# Substitutions in a nanobody against a lipocalin-like protein

The starting design was a 123-residue nanobody modelled against a lipocalin-like domain-containing protein from the Terrabacteria group, with its CDR2 and CDR3 loops lying across an acidic surface studded with aromatic rings. Nothing here was measured: every structure and every effect on binding is a prediction.

Target: MERRTPFVGTWDVVSSPDFDYDYLSMEVAPYVRLRQEGGRIVGNYQVGLQTGNLDGWLEGADRVVFSFEGMDELDPVNGAGTLSLKDDRLTFVLRYHQGDGFTYECERRR

Starting nanobody: QVQLQESGGGLVQAGGSLRVSCAASGRTPNILTMAWFRQAPGKEREFLAAMSIKGRTEYGDSVRGRFTISRDYAKNSVDLQLDGLRPEDTAVYYCAASLGVHFGRVSERYYYWGQGTQVTVSS

Modelled complex:
């Protein structure tokens, strides 16, 4: 049986160095939801007014590198990012194409 | 929920300088994507400059090298320094903002607008 990665599951965004929590939770409790599909890590997220899907792969035991596409309010956006796991805490990074990079600190939902 | 107030407009001679300021207030976060546009009578609204949340900037082609956008994060304000002014720069200057995280050149990207401040450049 293939070993399931510790990335799989729903992660609540609890803080960010870039935004206060009131912004992050304007629409929904902010989250990243991750699944494993064969050798890929895929998911979806909402943080503040940004939503999207991500598709990536493991680089080492504790890091995912991904691309994403989504919406910033009503405008389509895309970019690249990373997920890093340490002590059951997830660091989620979105770097927008021709834009800024943002970091979100997450805890496992359950 | 965001309110924008421009200030600093006025009359200036060609070759002169002027600084327009935009103060943001309201219940939204202290960090906004902000931009400046202008509109002269009978013309379409023109993109001048934008600044992302983390300070990335973009300038319209007609003002690159002459105008400088800057942000005061403590005051939630964005200023546009207008140097080398020409009579063609005469217009109402508008501040615009969005709660999103990217910026763009088109006015439809921005949902909050000030009332504008008049800049008049005499020959």
């Amino acid at each position: 049986m293939e070993r399931r990665t510790p990335f799989v599951g729903t992660w609540d965004v609890v803080s960010s160095p870039d935004f206060d929590y009131d912004y992050l939770s304007m629409e929904v409790a902010p989250y990243v939801r991750l699944r494993q599909e064969g050798g890929r890590i895929v998911g979806n997220y909402q943080v503040g007014l940004q939503t999207g899907n991500l598709d990536g792969w493991l680089e080492g035991a504790d890091r995912v590198v991904f691309s994403f596409e989504g919406m910033d309010e009503l405008d389509p956006v895309n970019g690249a990012g990373t997920l890093s796991l340490k002590d059951d805490r997830l660091t989620f990074v979105l770097r927008y194409h021709q834009g800024d990079g943002f970091t979100y600190e997450c805890e496992r939902r359950r | 929920q965001v309110q924008l107030q421009e200030s600093g407009g006025g009359l200036v001679q060609a070759g002169g300088s002027l600084r327009v300021s935009c103060a943001a207030s309201g219940r939204t976060p202290n960090i906004l994507t902000m931009a400046w546009f202008r509109q002269a009578p009978g013309k379409e609204r023109e993109f001048l400059a934008a600044m992302s949340i983390k300070g990335r900037t973009e300038y319209g082609d007609s003002v690159r090298g002459r105008f400088t956008i800057s942000r005061d994060y403590a005051k939630n304000s964005v200023d546009l320094q207008l140097d080398g002014l020409r009579p063609e720069d005469t217009a109402v200057y508008y501040c615009a903002a969005s709660l999103g995280v990217h910026f763009g050149r088109v006015s439809e990207r921005y949902y909050y607008w000030g009332q504008g401040t008049q800049v008049t450049v005499s020959s």

Numbering is sequential along each chain, not by an antibody scheme. CDR2 met the target's Asp18, Phe19 and the strand from Gly99 to Phe102. In CDR3, Val101 nestled among target Phe19, Gln50, Tyr96 and Phe102, while the loop's backbone hydrogen-bonded to target Tyr23, Asp72 and Glu73. Each trial was compared with the parent sequence, the best so far, and only improvements were carried forward.

## Trial 1: Arg109Leu

Arg109Leu, in CDR3, was predicted to diminish binding sharply. The arginine had formed salt bridges with target Asp72 and Asp75, whereas leucine lay against target Gln98 in a repositioned complex. Binder Leu99 and Gly100 lost backbone hydrogen bonds, so the cost probably went beyond the missing charge.

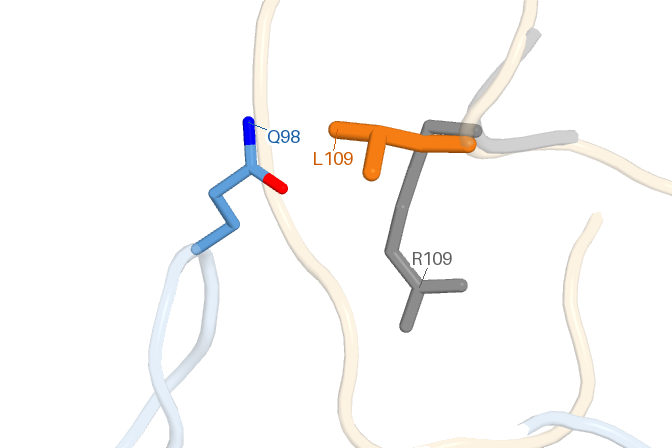
Arg109Leu near target Gln98, with the old binder laid onto the new pose; old side chains are gray, new ones orange and target residues blue. These views use one predicted model apiece and draw its polar contacts as dashes; the text follows the consensus of the predictions, so the two can differ.

## Trial 2: Val101Gly

With Val101Gly in CDR3, the nanobody was predicted to bind worse. Glycine found a backbone hydrogen bond to target Asp100 but gave up the one to Asp72, along with valine's contacts with the aromatic cluster. Leaving that hydrophobic spot unfilled was the likely cost.

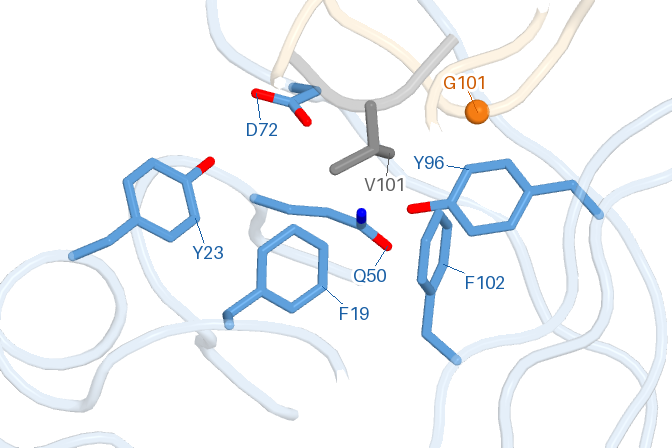
Val101Gly with target Phe19, Gln50, Asp72, Tyr96 and Phe102.

## Trial 3: Arg56Lys

Arg56Lys, in CDR2, left predicted binding essentially unchanged. Arginine had rested against target Gly99 and Asp100; lysine kept the charge and hydrogen-bonded to the Gly99 backbone. Binder Arg109 also lost its salt bridges, suggesting that these alone were not decisive.

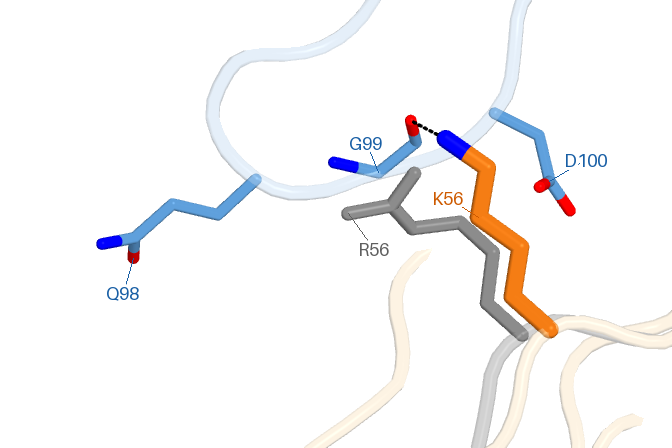
Arg56Lys with target Gln98, Gly99 and Asp100.

## Trial 4: Ile31Asn/Ile53Val/Leu99Tyr/Val101Arg

This set, spanning all three CDRs, was predicted to diminish binding. Asn31 gained hydrogen bonds to target Asp20, and Arg101 a salt bridge to target Asp72. However, position 101 let go of target Phe19 and Gln50, and Tyr99 lacked leucine's backbone bonds. These losses may have outweighed the gains.

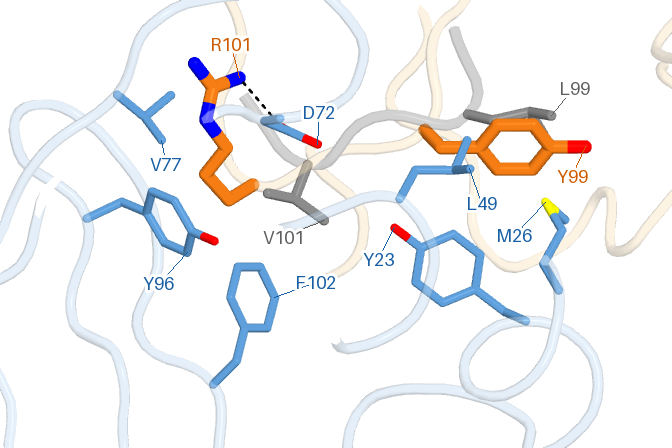
Val101Arg and Leu99Tyr with target Tyr23, Met26, Leu49, Asp72, Tyr96 and Phe102.

## Trial 5: Lys54Arg/Leu99Tyr/Val101Ile/Arg109Glu

These CDR2 and CDR3 substitutions gave a design predicted to bind far worse. No reliable complex emerged, so its contacts could not be read. Glu109 plausibly repelled target Asp72 and Asp75, the arginine's former partners, but it was not tested alone.

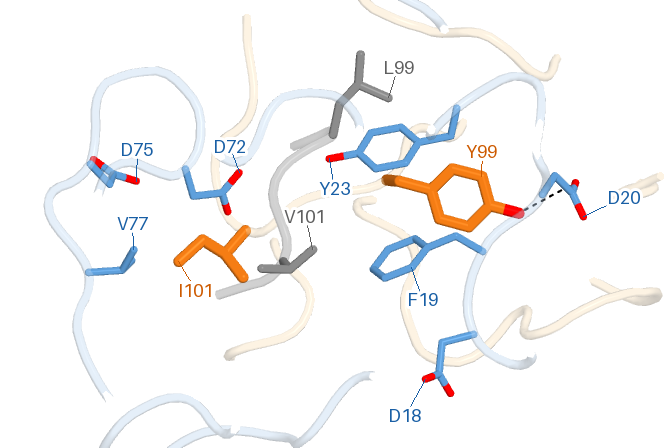
Val101Ile and Leu99Tyr with target Phe19, Tyr23, Asp72 and neighbours.

## Trial 6: His102Thr

His102Thr, in CDR3, was predicted to boost binding and entered the parent sequence. Threonine kept the backbone hydrogen bond to target Asp72, added a side-chain bond to it, and traded contact with target Val77 for Tyr96. A short side chain offering both a hydroxyl and a methyl seemed well matched to an aspartate beside an aromatic ring.

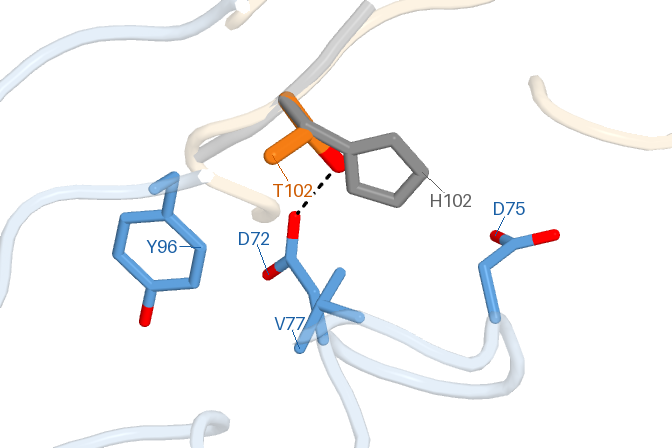
His102Thr with target Asp72, Asp75, Val77 and Tyr96.

## Trial 7: Arg27Tyr/Ile53Leu/Gly100Pro/Thr102Ala

Together, these changes across the three CDRs were predicted to diminish binding greatly. The nanobody could not be placed with confidence. Alanine removed the hydroxyl that had bonded to target Asp72, and proline may have distorted the backbone that met target Glu73, but blame could not be assigned.

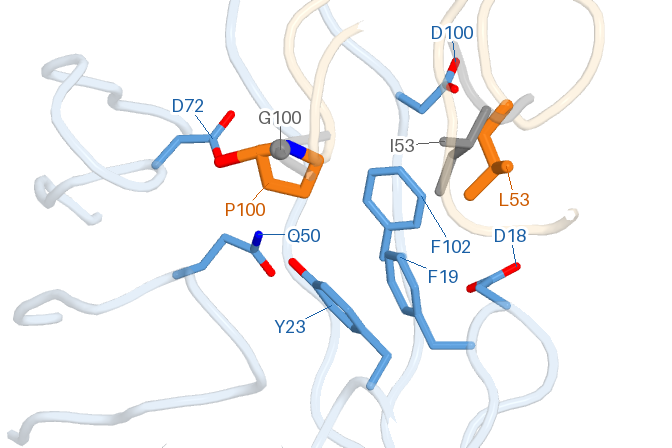
Gly100Pro and Ile53Leu with target Phe19, Asp72, Phe102 and neighbours.

## Trial 8: Arg27Tyr/Ile31Val/Leu99Gly/Tyr111Val

This CDR1 and CDR3 variant was predicted to bind much worse. The nanobody settled differently, and none of the new residues held a lasting contact. Ile31 had touched target Phe19 and Tyr23, Leu99 had reached target Leu49, and Tyr111 had covered target Glu73 and Leu74. Shrinking them together probably removed too much contact surface.

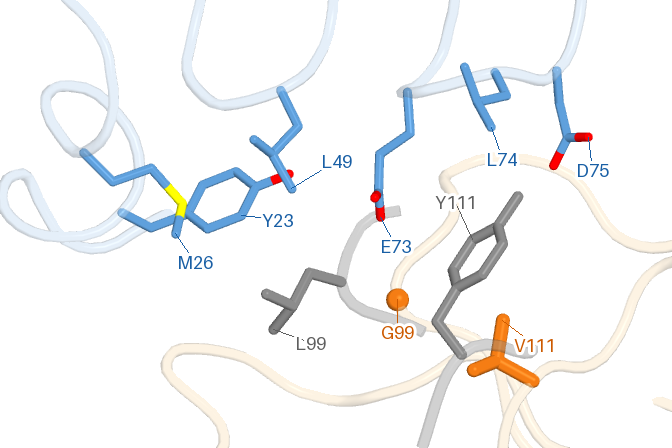
Leu99Gly and Tyr111Val with target Tyr23, Leu49, Glu73 and Leu74.

## Trial 9: Ser52His/Lys54Met/Leu99Trp/Val101Asn

Predicted binding fell steeply with these CDR2 and CDR3 changes. No dependable binding mode was found. Methionine could not replace lysine's salt bridge to target Asp18, and asparagine was a polar substitute for a valine among aromatic rings; either may have contributed.

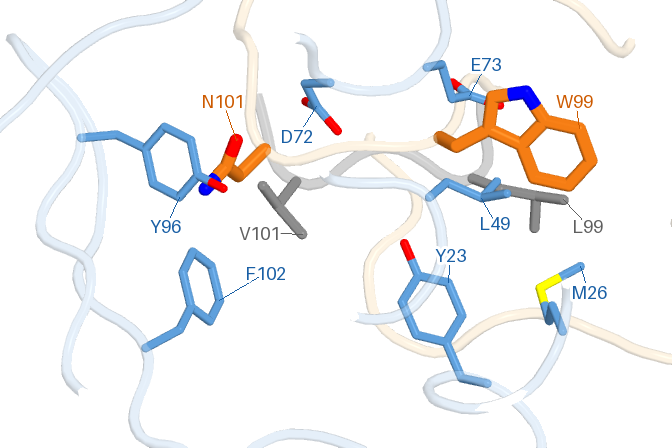
Val101Asn and Leu99Trp, with the variant laid onto the earlier design's pose, near target Tyr23, Leu49, Tyr96 and Phe102.

## Trial 10: Pro29Ser/Asn30Leu/Gly100Arg/Phe103Ile

This combination was predicted to bind better and became the parent sequence. In CDR1, previously a marginal participant, Ser29 hydrogen-bonded to target Asp22 and Leu30 lay against target Asp22, Tyr23 and Met26. Binder Arg27 now paired with Asp22, and Leu32 met target Phe19 and Tyr23.

In CDR3, glycine's backbone bond gave way to Arg100 salt bridges with target Glu73 and Asp75, while Ile103, like the phenylalanine, made no consistent contact. Broader coverage and complementary charge apparently outweighed the loss of Leu99's backbone bonds, though no single substitution could be credited.

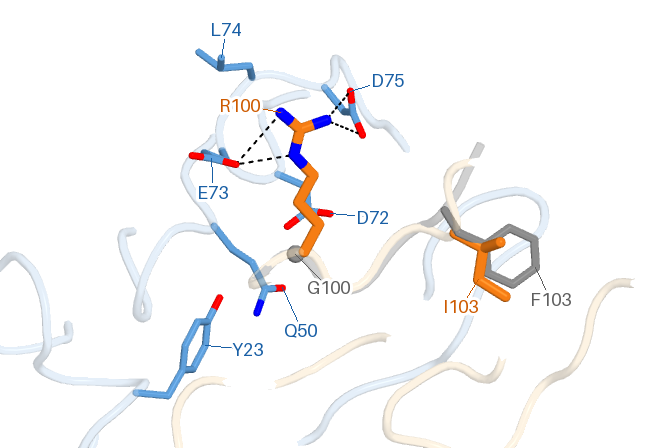
Gly100Arg and Phe103Ile with target Asp72, Glu73, Asp75 and neighbours.

## Trial 11: Leu32Gly/Ile53Leu/Arg100Ser/Thr102Arg

These substitutions, spread over all three CDRs, were predicted to diminish binding severely. Gly32 abandoned target Phe19 and Tyr23, Leu53 missed target Phe102, and Ser100 exchanged salt bridges for a hydrogen bond to target Asp72. Arg102 paired with target Asp75, but this apparently could not compensate.

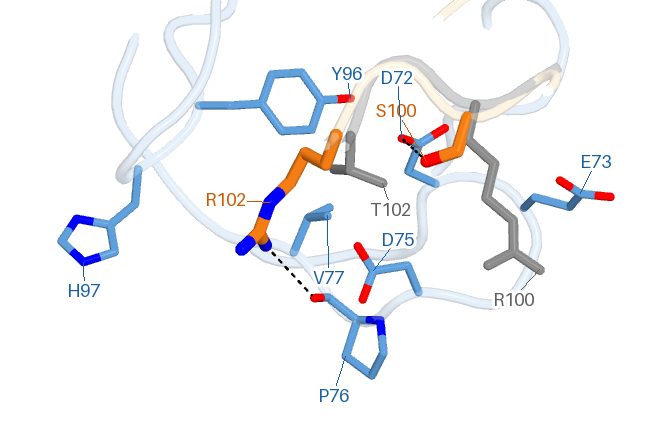
Thr102Arg and Arg100Ser with target Asp72, Glu73, Asp75, Pro76, Val77 and Tyr96.

## Trial 12: Leu32Met/Ser52Asn/Ile53Ala/Thr102Ser

Another set touching each CDR was predicted to bind far worse. Met32 and Asn52 preserved their predecessors' contacts. Ala53, however, no longer reached target Phe19 and Phe102, and Ser102 still bonded to target Asp72 but lost Asp75 and Tyr96. Reduced nonpolar contact was a plausible explanation.

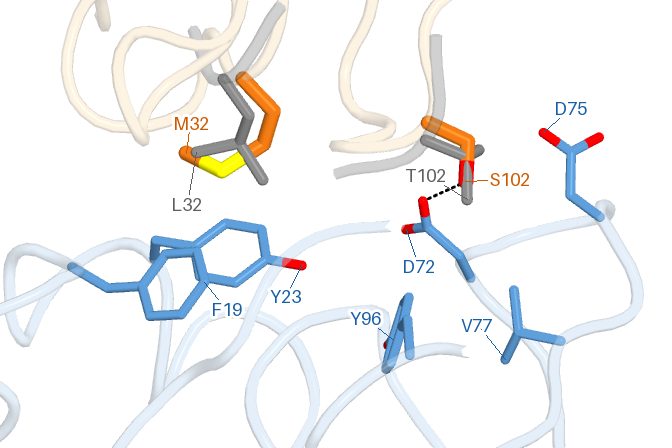
Thr102Ser and Leu32Met with target Phe19, Tyr23, Asp72, Asp75 and Tyr96.

## Trial 13: Ile53Val/Arg56Lys/Val101Pro/Arg109Glu

A large drop in predicted binding followed these CDR2 and CDR3 changes. The complex was too uncertain to interpret. Glu109 again put a negative charge where arginine had paired with target Asp75, and proline removed the backbone NH at position 101, either of which could have hurt.

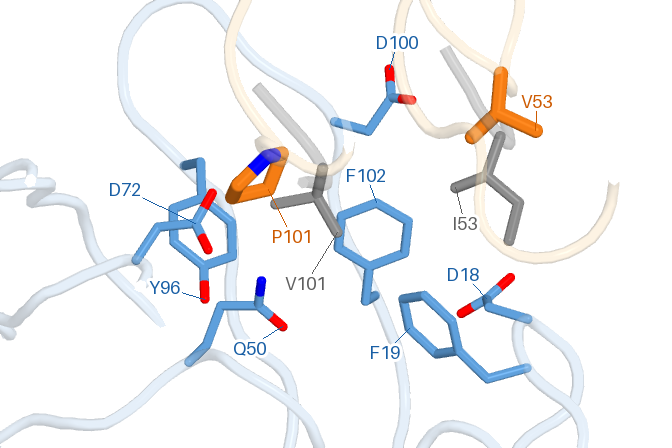
Val101Pro and Ile53Val with target Phe19, Asp72, Tyr96 and Phe102.

## Trial 14: Val101Pro

Val101Pro alone was predicted to diminish binding heavily. Proline still touched target Gln50, Asp72 and Phe102, but lost Phe19, Tyr96 and the backbone hydrogen bond to Asp72. As with glycine, the result suggested that this CDR3 position needed both valine's fit and its backbone bond.

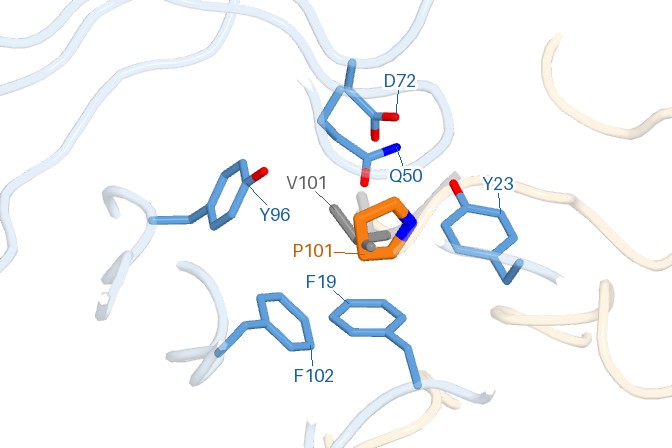
Val101Pro with target Phe19, Gln50, Asp72, Tyr96 and Phe102.

## Trial 15: Lys54Asn/Arg100Asn/Val101Trp/Thr102His

With these CDR2 and CDR3 substitutions, the design was predicted to bind much worse. It found no convincing placement. The asparagines removed charges that had paired with target Asp18, Glu73 and Asp75, tryptophan may have overfilled valine's niche, and histidine undid an earlier gain.

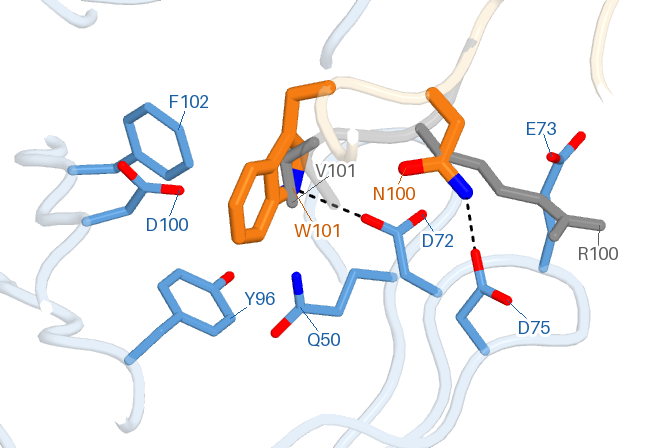
Val101Trp and Arg100Asn with target Asp72, Glu73, Asp75, Tyr96 and Phe102.

## Trial 16: Leu99Arg

Leu99Arg, in CDR3, made no clear difference to predicted binding. Arginine's long chain maintained leucine's contacts with target Met26 and Leu49, and its tip paired with target Glu73. That salt bridge brought no net benefit, perhaps because binder Arg100 already engaged the same glutamate.

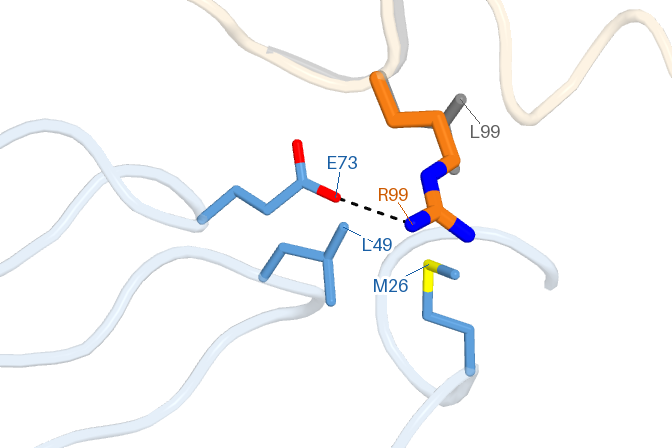
Leu99Arg with target Met26, Leu49 and Glu73.

## Trial 17: Ile53Leu

The CDR2 variant Ile53Leu was predicted to bind about as well as the parent sequence. Leucine kept target Phe19 but lost Phe102, while target Asp100 exchanged a salt bridge with binder Arg56 for a backbone bond from Lys54. This substitution was therefore unlikely to explain trials 7 and 11 by itself.

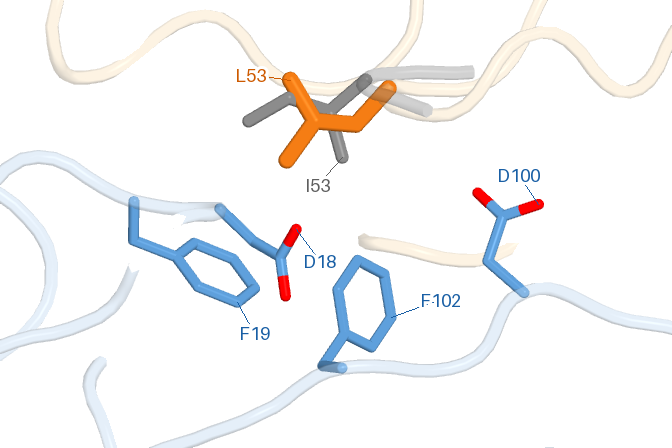
Ile53Leu with target Asp18, Phe19, Asp100 and Phe102.

## Trial 18: Leu30Tyr/Ser52His/Leu99Phe/Tyr111Phe

These aromatic replacements across the three CDRs were predicted to diminish binding. Tyr30, His52 and Phe99 retained their predecessors' partners, but Phe111 lacked the hydroxyl that had bonded to target Glu73. Binder Arg27 and Ser29 also released target Asp22. The combined polar losses may have been responsible.

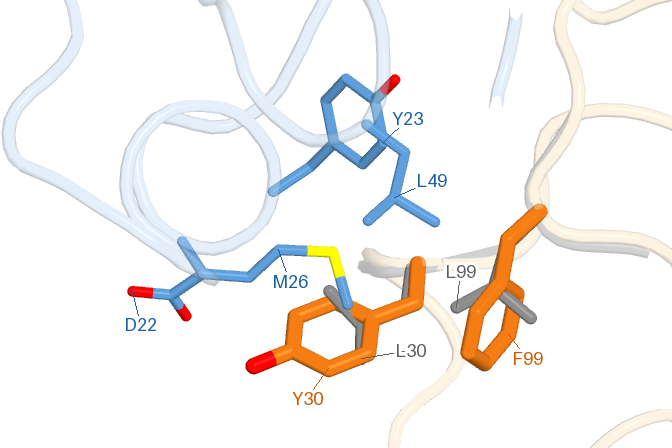
Leu99Phe and Leu30Tyr with target Asp22, Tyr23, Met26 and Leu49.

## Trial 19: Arg27Lys

Predicted binding held roughly steady with Arg27Lys in CDR1. Lysine did not maintain the salt bridge to target Asp22, and binder Ser29 lost its hold there too, suggesting that these contacts contributed little on their own.

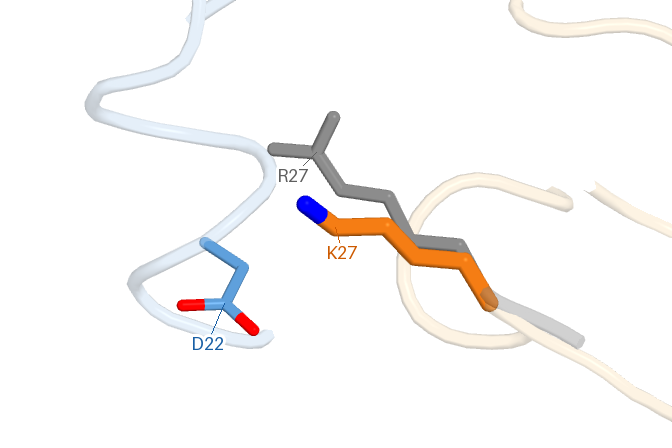
Arg27Lys with target Asp22.

## The final design and what the target wants

The best design came from trial 10. It carried Pro29Ser/Asn30Leu/Gly100Arg/His102Thr/Phe103Ile and was predicted to bind far better than the start, with a confidently modelled interface.

Final nanobody: QVQLQESGGGLVQAGGSLRVSCAASGRTSLILTMAWFRQAPGKEREFLAAMSIKGRTEYGDSVRGRFTISRDYAKNSVDLQLDGLRPEDTAVYYCAASLRVTIGRVSERYYYWGQGTQVTVSS

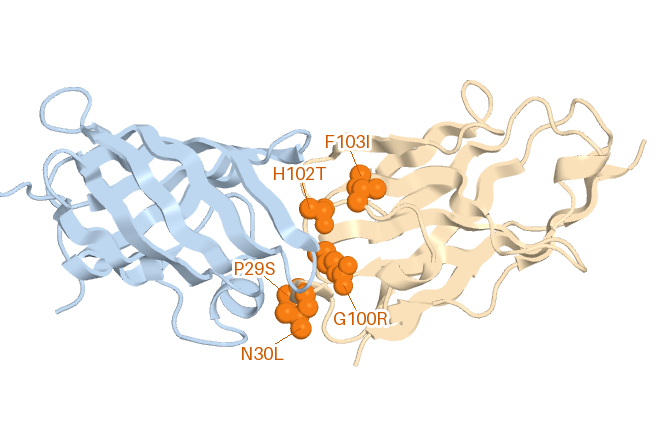
The final complex, with the target pale blue, the binder pale orange and side chains that differ from the start as orange spheres.

The predictions favored a compact hydrophobic centre with polar and basic residues around it. The clearest preferences were valine at binder position 101, fitting among target Phe19, Tyr96 and Phe102 with its backbone bonded to Asp72, and threonine at 102, meeting that same aspartate. Isoleucine or leucine suited position 53 beside target Phe19. Leucines at 30 and 32 covered target Tyr23, though their contributions were never isolated.

Around this centre, the favored design set Lys54 against target Asp18, Ser52 and Arg56 against target Asp100, and Arg100, Arg109 and Tyr111 against the target's Asp72 to Asp75 stretch. Lysine was tolerated at 27 and 56, as was arginine at 99, but an extra salt bridge did not guarantee a gain. The predictions argued against glycine or proline at 101 and leucine at 109 and, less directly, against glutamate at 109 or trimming several contacting hydrophobic side chains at once.